Designing a minibinder against a chromate resistance protein

A lone phenylalanine stands out on a loop of this Acidobacteriota bacterium chromate resistance protein, in a site otherwise rich in aspartate, glutamate and arginine. The binder, 78 residues long, faces it mainly with its second and third helices.

Target: MKKQYLNRSWVTRPRPGIDRVSSAWLIRRFIDPNAKFVFSDDPKRHPDAIPFDMFQAGGFGHRGEDCTFENLRKEFAIRDPKVATLAEIIHDADLADEKFGQGEGLGLDRVLIGWAQQGISDEELLRRGMELIDGLYHSSM

Starting binder: MEAVVEELVKRVKAASKEKKLTLGELYDLILKEVPKYIEENPELFEGEDIFLVADILRKRVNHEIWLAYEAQGLKRPQ

Predicted complex (target, then binder):
Amino acid sequence: MKKQYLNRSWVTRPRPGIDRVSSAWLIRRFIDPNAKFVFSDDPKRHPDAIPFDMFQAGGFGHRGEDCTFENLRKEFAIRDPKVATLAEIIHDADLADEKFGQGEGLGLDRVLIGWAQQGISDEELLRRGMELIDGLYHSSM
Amino acid sequence: MEAVVEELVKRVKAASKEKKLTLGELYDLILKEVPKYIEENPELFEGEDIFLVADILRKRVNHEIWLAYEAQGLKRPQ
């Protein structure tokens, strides 16, 4: 993988839902194993961090009909077939457009929303969410 | 929250009537309209986590836009 994406900080919006926790999992597993994640509503506060799923043009994010997870998978040419299956699940949960007919991500996203409403911190949401995604990844036969 | 979703759907449809937009362009419009609506109507969201509200609304509005698109018999753009 390109050296410019190694040992980096990556910034995204507070209250990460399914697309952002799965994107962070993808980043750490396939792109930047030492990734550090920061949460901010203003990427200018973190000028050395790579933005993902921010509302600005920089970094990575939703592109056309693709969610951030799909954008990252394509940009880094991640060809793992289990990741391809995850991309369908995350897409349908995040965009709610039934493009792939995969329903299991909706429930996971609701759990993340519920934890955020309980006041669980962004860092803990990410930790728990990445564990859910890792489990989902390994559930592929 | 259903009344907010219905109003946002109306705004997105109205903003798109002058041009034929792809589903991706409609989503970009949703991303602009949701935070704008929250800012214009702060009393409706008092006590709410606005980051969560925005994320919930964009998903629900996008779903309704997709349902309207499919109801017209249109196929998903390539």
């Amino acid at each position: 993988m390109k050296k410019q994406y190694l040992n980096r900080s990556w910034v995204t919006r507070p209250r990460p839902g399914i697309d952002r926790v799965s994107s962070a999992w993808l980043i750490r597993r396939f792109i930047d194993p030492n990734a550090k994640f920061v949460f901010s509503d203003d990427p200018k506060r973190h000028p050395d961090a790579i933005p993902f799923d921010m509302f600005q043009a920089g970094g990575f994010g939703h592109r056309g009909e693709d969610c951030t997870f799909e954008n990252l998978r394509k940009e880094f040419a991640i060809r793992d077939p289990k990741v391809a299956t995850l991309a369908e699940i995350i897409h349908d949960a995040d965009l709610a457009d039934e493009k792939f007919g995969q329903g299991e991500g909706l429930g996971l996203d609701r759990v993340l929303i519920g934890w955020a409403q309980q006041g669980i911190s962004d860092e803990e949401l990410l930790r728990r969410g990445m564990e859910l995604i890792d489990g989902l990844y390994h559930s592929s036969m | 929250m259903e009344a907010v979703v219905e109003e946002l759907v109306k705004r997105v449809k109205a903003a798109s009537k002058e041009k034929k937009l792809t589903l991706g362009e409609l989503y970009d419009l949703i991303l602009k309209e949701v935070p704008k609506y929250i800012e214009e109507n702060p009393e409706l969201f008092e006590g709410e986590d606005i980051f969560l509200v925005a994320d919930i609304l964009r998903k629900r509005v996008n779903h309704e836009i997709w349902l309207a698109y499919e109801a017209q018999g249109l196929k998903r753009p390539q």

Every structure and binding verdict here comes from computation, not experiment. Each step makes substitutions in the binder and is compared with the working design, the best so far.

1. Is binding worse or better with L23F+L31G+L52F+R76I? Prediction: far worse. Binder L23, L31 and L52 normally rest against target E65, F55 and R15/A116/Q117 respectively, while binder R76 forms salt bridges with target E65 and D97. The variant finds no reliable placement, and the blame cannot be divided.

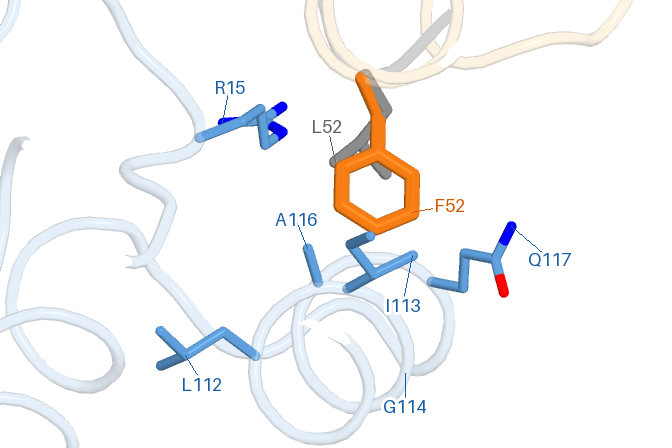
L52F overlaid on the earlier pose near target R15, A116 and Q117, with the old side chain gray, the new orange and target residues blue. Each close-up shows one of several predicted models, with close polar atoms joined by dashes; a bond that most other predictions lack is treated as absent in the text.

2. What happens to binding in the G24T+D49K+F51R+P77N variant? Prediction: it likely falls sharply. Binder D49 and F51 both lose target R15, and the binder docks differently, with its T24 on target D41 and its R51 beside target R110. Bringing positive charges to an arginine plausibly forces the move.

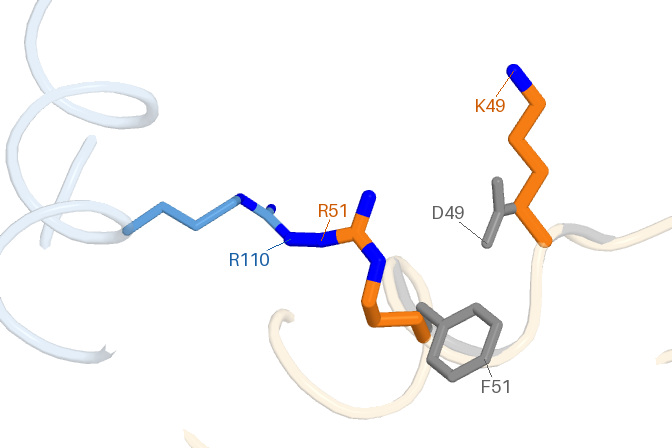
F51R and D49K with target R110, the old binder overlaid on the new pose.

3. True or false: Y27H changes binding very little. Prediction: false; binding improves. Like the tyrosine, this second-helix histidine hydrogen-bonds to target H62 and lies against target L95. It also reaches the backbone of target G64, which may explain the gain. Y27H enters the working design.

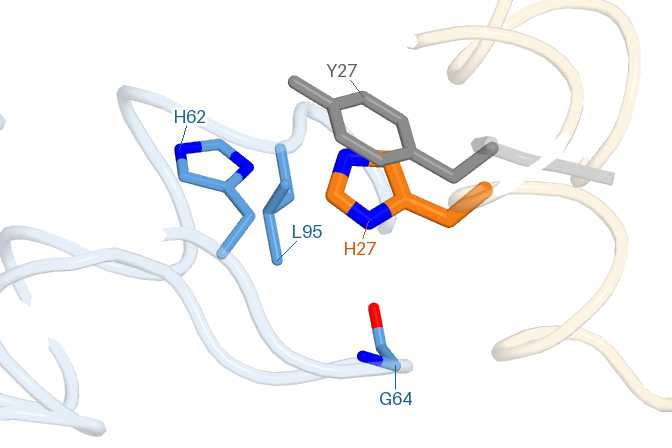
Y27H with target H62, G64 and L95.

4. Could you check whether L31A+D49M+D55E+R58E makes a better binder? Prediction: no, a much poorer one. No convincing pose remains. In the working design, binder D49 pairs with target R15, binder D55 with target R13 and R20, and binder R58 with target D94. Removing, lengthening and reversing those charges together probably spoils the match, while alanine offers target F55 less surface.

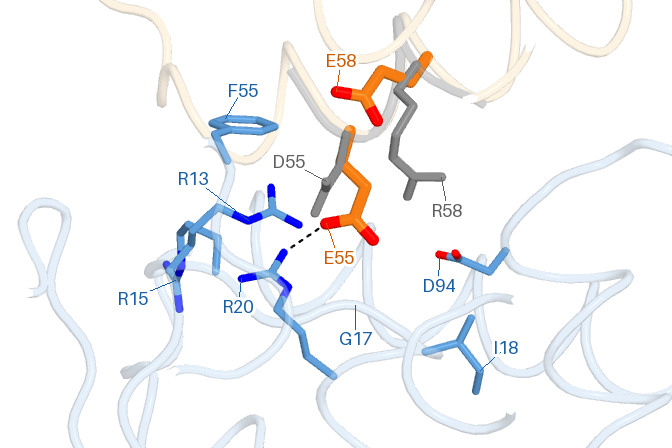
D55E and R58E with target R13, R20 and D94.

5. Is H27Y+L31M+R58M+K59R positive, negative or null for affinity? Prediction: null, most likely. Binder position 27 loses its hydrogen bonds, M31 leaves target F55, and M58 trades target D94 for F55. Binder R59, however, forms salt bridges with both target D94 and D109, perhaps compensating. The working design stands.

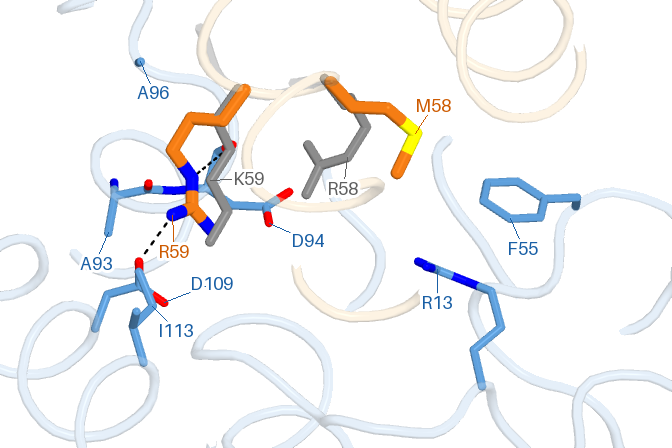
K59R and R58M with target F55, D94 and D109.

6. Does H27L+L31F+F51L+R76S leave binding better or worse? Prediction: worse. The pose changes: binder L27 moves from target H62 to R13, and binder positions 31, 51 and 76 lose steady contact. Giving up polar anchors at 27 and 76 may contribute.

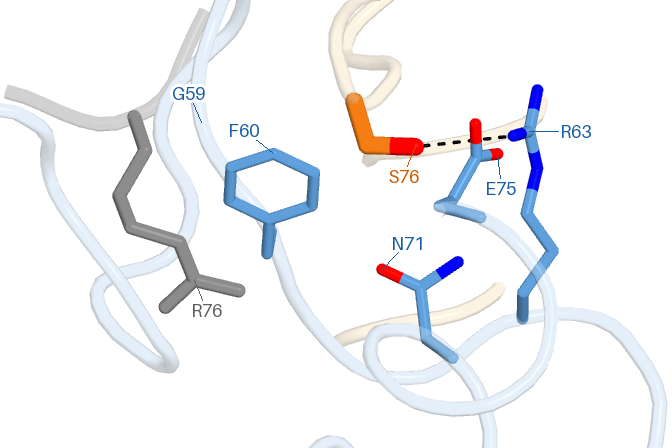
R76S with target F60, R63 and E75, the old binder overlaid on the new pose.

7. Is binding worse or better with G24E+D28Y+D55W+I56A? Prediction: much worse. The binder has no dependable pose. Tryptophan cannot replace binder D55's salt bridges to target R13 and R20, and alanine shortens the side chain that meets target I113. Binder D28, a partner of the target G64 backbone, also goes; any of these could matter.

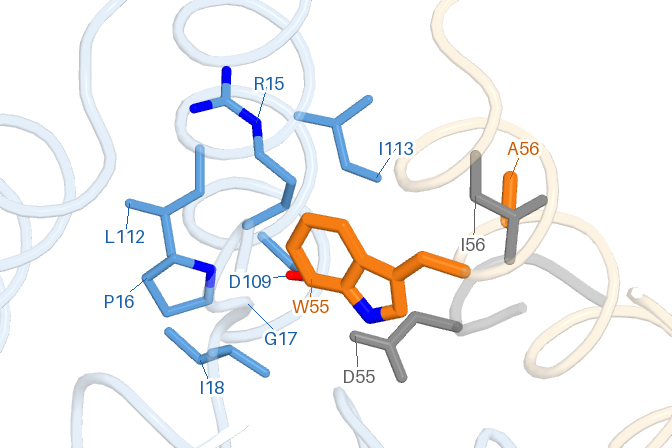
D55W and I56A with target R15, D109 and I113.

8. What happens to binding in the W66Y+A71E variant? Prediction: it likely stays put. Binder Y66, on the third helix, covers target D97 and E98 as tryptophan does, exchanging a hydrogen bond to the D97 backbone for one to E98. Binder position 71 has no lasting contact either way. Neither substitution is kept.

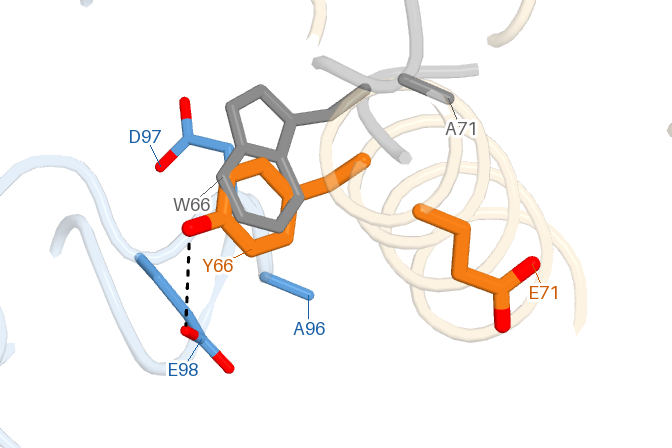
W66Y and A71E with target A96, D97 and E98.

9. True or false: W66Y alone changes binding very little. Prediction: true. The same hydrogen-bond exchange occurs, suggesting that either ring suits target D97 and E98 and that A71E matters little. The working design retains tryptophan.

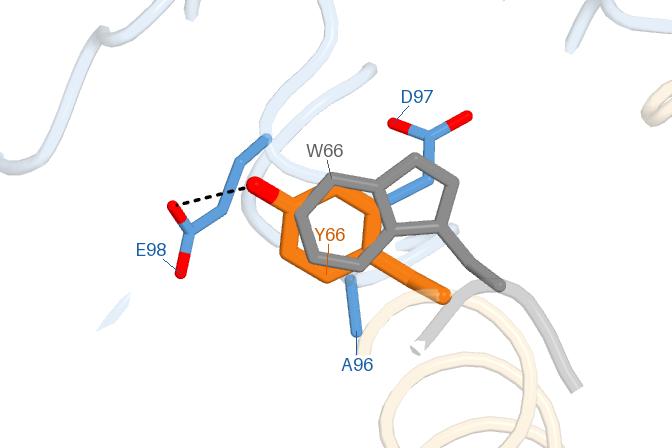
W66Y with target A96, D97 and E98.

10. Would you say A54L+R76M makes a better binder? Prediction: no, a poorer one. Binder position 54 still meets target F55, but M76, in the binder's tail, only grazes target D97. Losing the arginine's salt bridges to target E65 and D97 is a plausible cause, though the larger leucine may share responsibility.

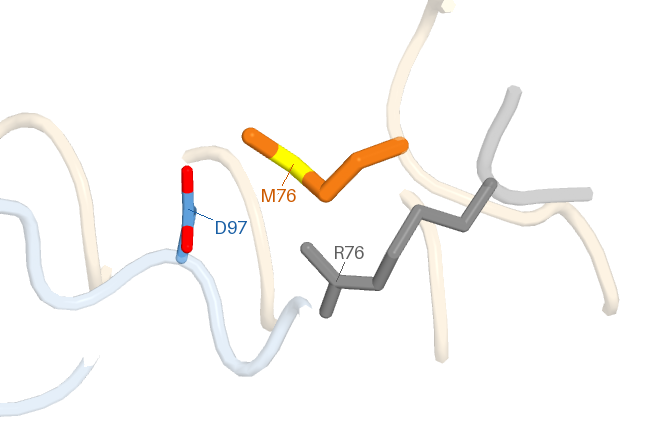
R76M with target D97, the old binder overlaid on the new pose.

11. Is R58Q+K59I positive, negative or null for affinity? Prediction: negative, most likely. These third-helix neighbours surrender their salt bridges to target D94 and D109, and their replacements hardly reach the target. Unlike in step 5, neither stays positive, which probably suits this acidic patch poorly.

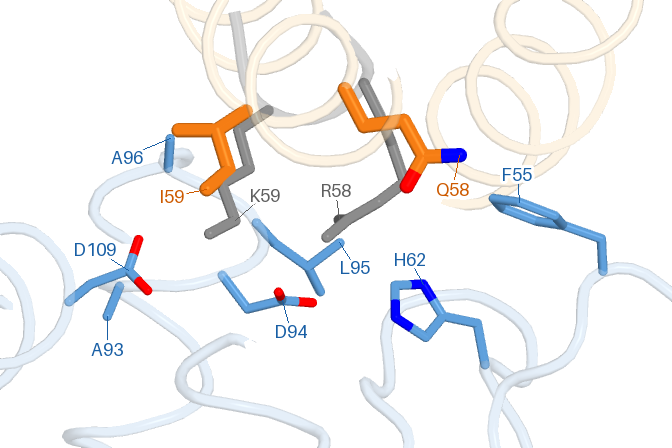
K59I and R58Q with target F55, D94 and D109.

12. Does L31Y+F51Y+A54V+W66Y leave binding better or worse? Prediction: better. Binder Y31 and Y51 preserve the earlier packing while adding hydrogen bonds to target D53 and D41 respectively; tyrosine offers both a flat surface and a hydroxyl for acids. Binder V54 meets target F55, and binder Y66 stays on target D97 and E98. All four are carried forward, with no single one credited.

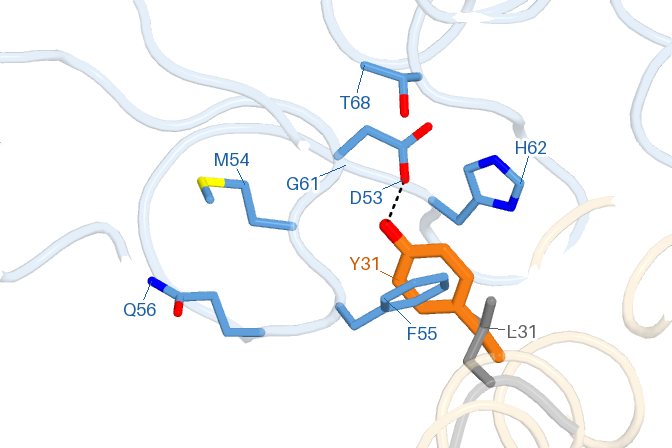
L31Y with target D53, F55 and H62.

13. Is binding worse or better with L26A+H27Y? Prediction: better. By now binder H27 rests only on target D97. Tyrosine hydrogen-bonds to that aspartate and spreads across target G64, E65 and L95, while binder L23 regains target E65. Binder position 26 makes no steady contact but could act indirectly. Both are kept; given step 3, the preferred ring seems to depend on its surroundings.

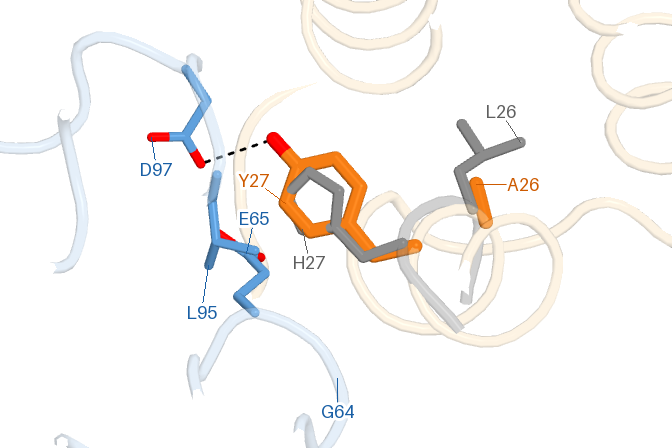
H27Y and L26A with target G64, E65, L95 and D97.

14. What happens to binding in the R58Y+H63T variant? Prediction: it likely holds level. Binder Y58 gives up target D94 but hydrogen-bonds to target H62 and leans on L95, apparently a fair trade. Binder T63 preserves histidine's bond to the target A96 backbone. The working design is unchanged.

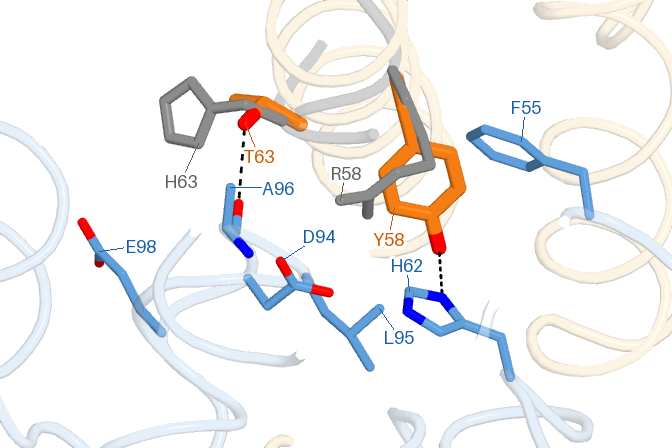
R58Y and H63T with target H62, D94, L95 and A96.

15. True or false: Y31L+R76K changes binding very little. Prediction: true. Binder L31 drops the tyrosine's hydrogen bonds, including that to target D53, yet still packs against target F55 and H62. Binder position 76 is now disengaged, whether arginine or lysine. Neither substitution is adopted.

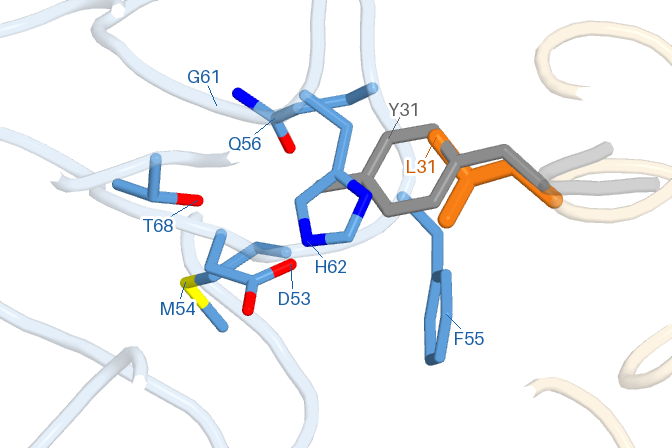
Y31L with target D53, F55 and H62.

16. Could you check whether Y31F+R76A makes a better binder? Prediction: no, they are on par. Binder F31 also keeps target F55 and H62 without a hydroxyl, so packing seems to be this position's main job. Binder A76 has no steady contact to lose. The working design stays.

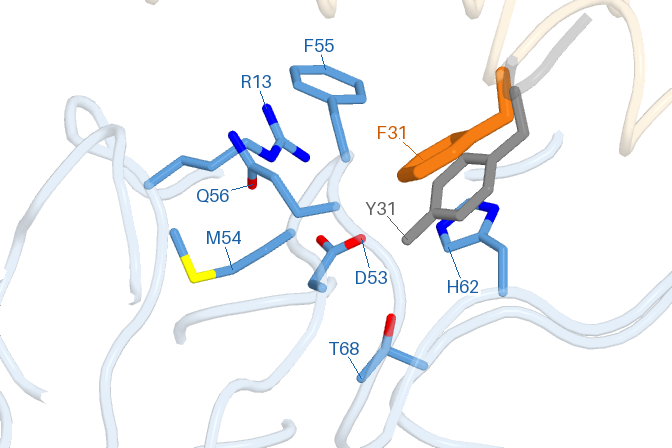
Y31F with target D53, F55 and H62.

17. Is L23G positive, negative or null for affinity? Prediction: strongly negative, most likely. Binder L23 rests on target E65, which glycine scarcely reaches, and binder Y31 and R58 each lose an interaction with target H62. That seems too little to explain the drop; glycine may also loosen the second helix.

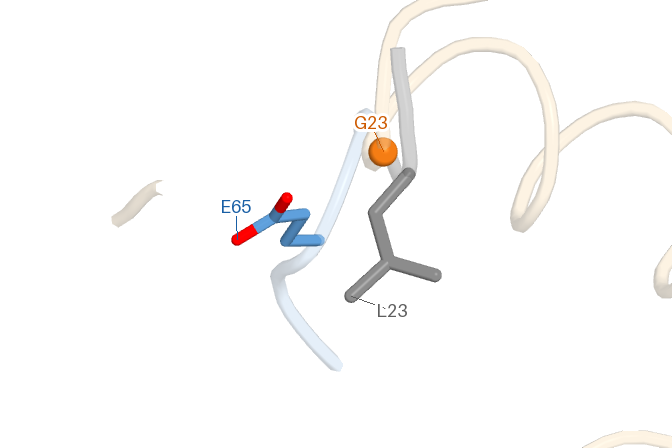
L23G with target E65.

The best design overall comes from step 13. It carries L26A+L31Y+F51Y+A54V+W66Y, with position 27 back at tyrosine, and is predicted to bind far better than the start, through a confidently modelled interface.

Final binder: MEAVVEELVKRVKAASKEKKLTLGEAYDLIYKEVPKYIEENPELFEGEDIYLVVDILRKRVNHEIYLAYEAQGLKRPQ

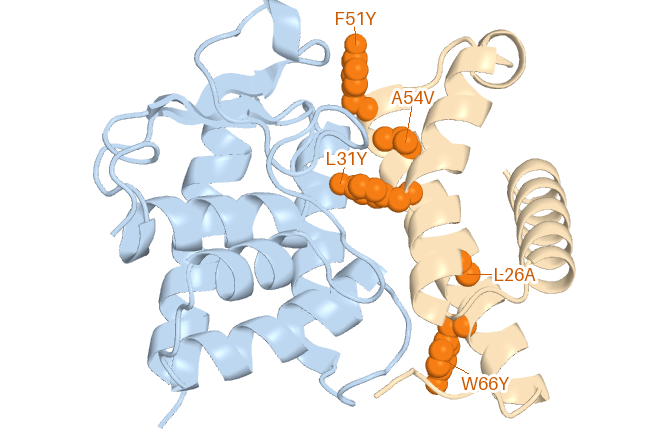
The final complex, with the target pale blue, the binder pale orange and side chains that differ from the start as orange spheres.

What does this target want? The predictions favor matched charges: binder D49 and D55 facing target R15, R13 and R20, and a positive residue at binder 59 facing target D109. Binder R58 pairs with target D94, though methionine or tyrosine is tolerated alongside other substitutions.

They also favor broad packing: leucine at binder 23, tyrosine or histidine at 27 depending on context, and leucine, phenylalanine or tyrosine at 31, which joins V54 against target F55. An aromatic ring at binder 51 and leucine at 52 cover target R15, while tryptophan or tyrosine at binder 66 covers target D97 and E98. Binder R76 appears useful early but dispensable in the final design.

The clearest thing to avoid is glycine at binder 23. On the weaker evidence of combined substitutions, the predictions also disfavor positive charges near target R15, disturbing binder D55, tiny side chains at binder 31, and neutralizing binder 58 and 59 together.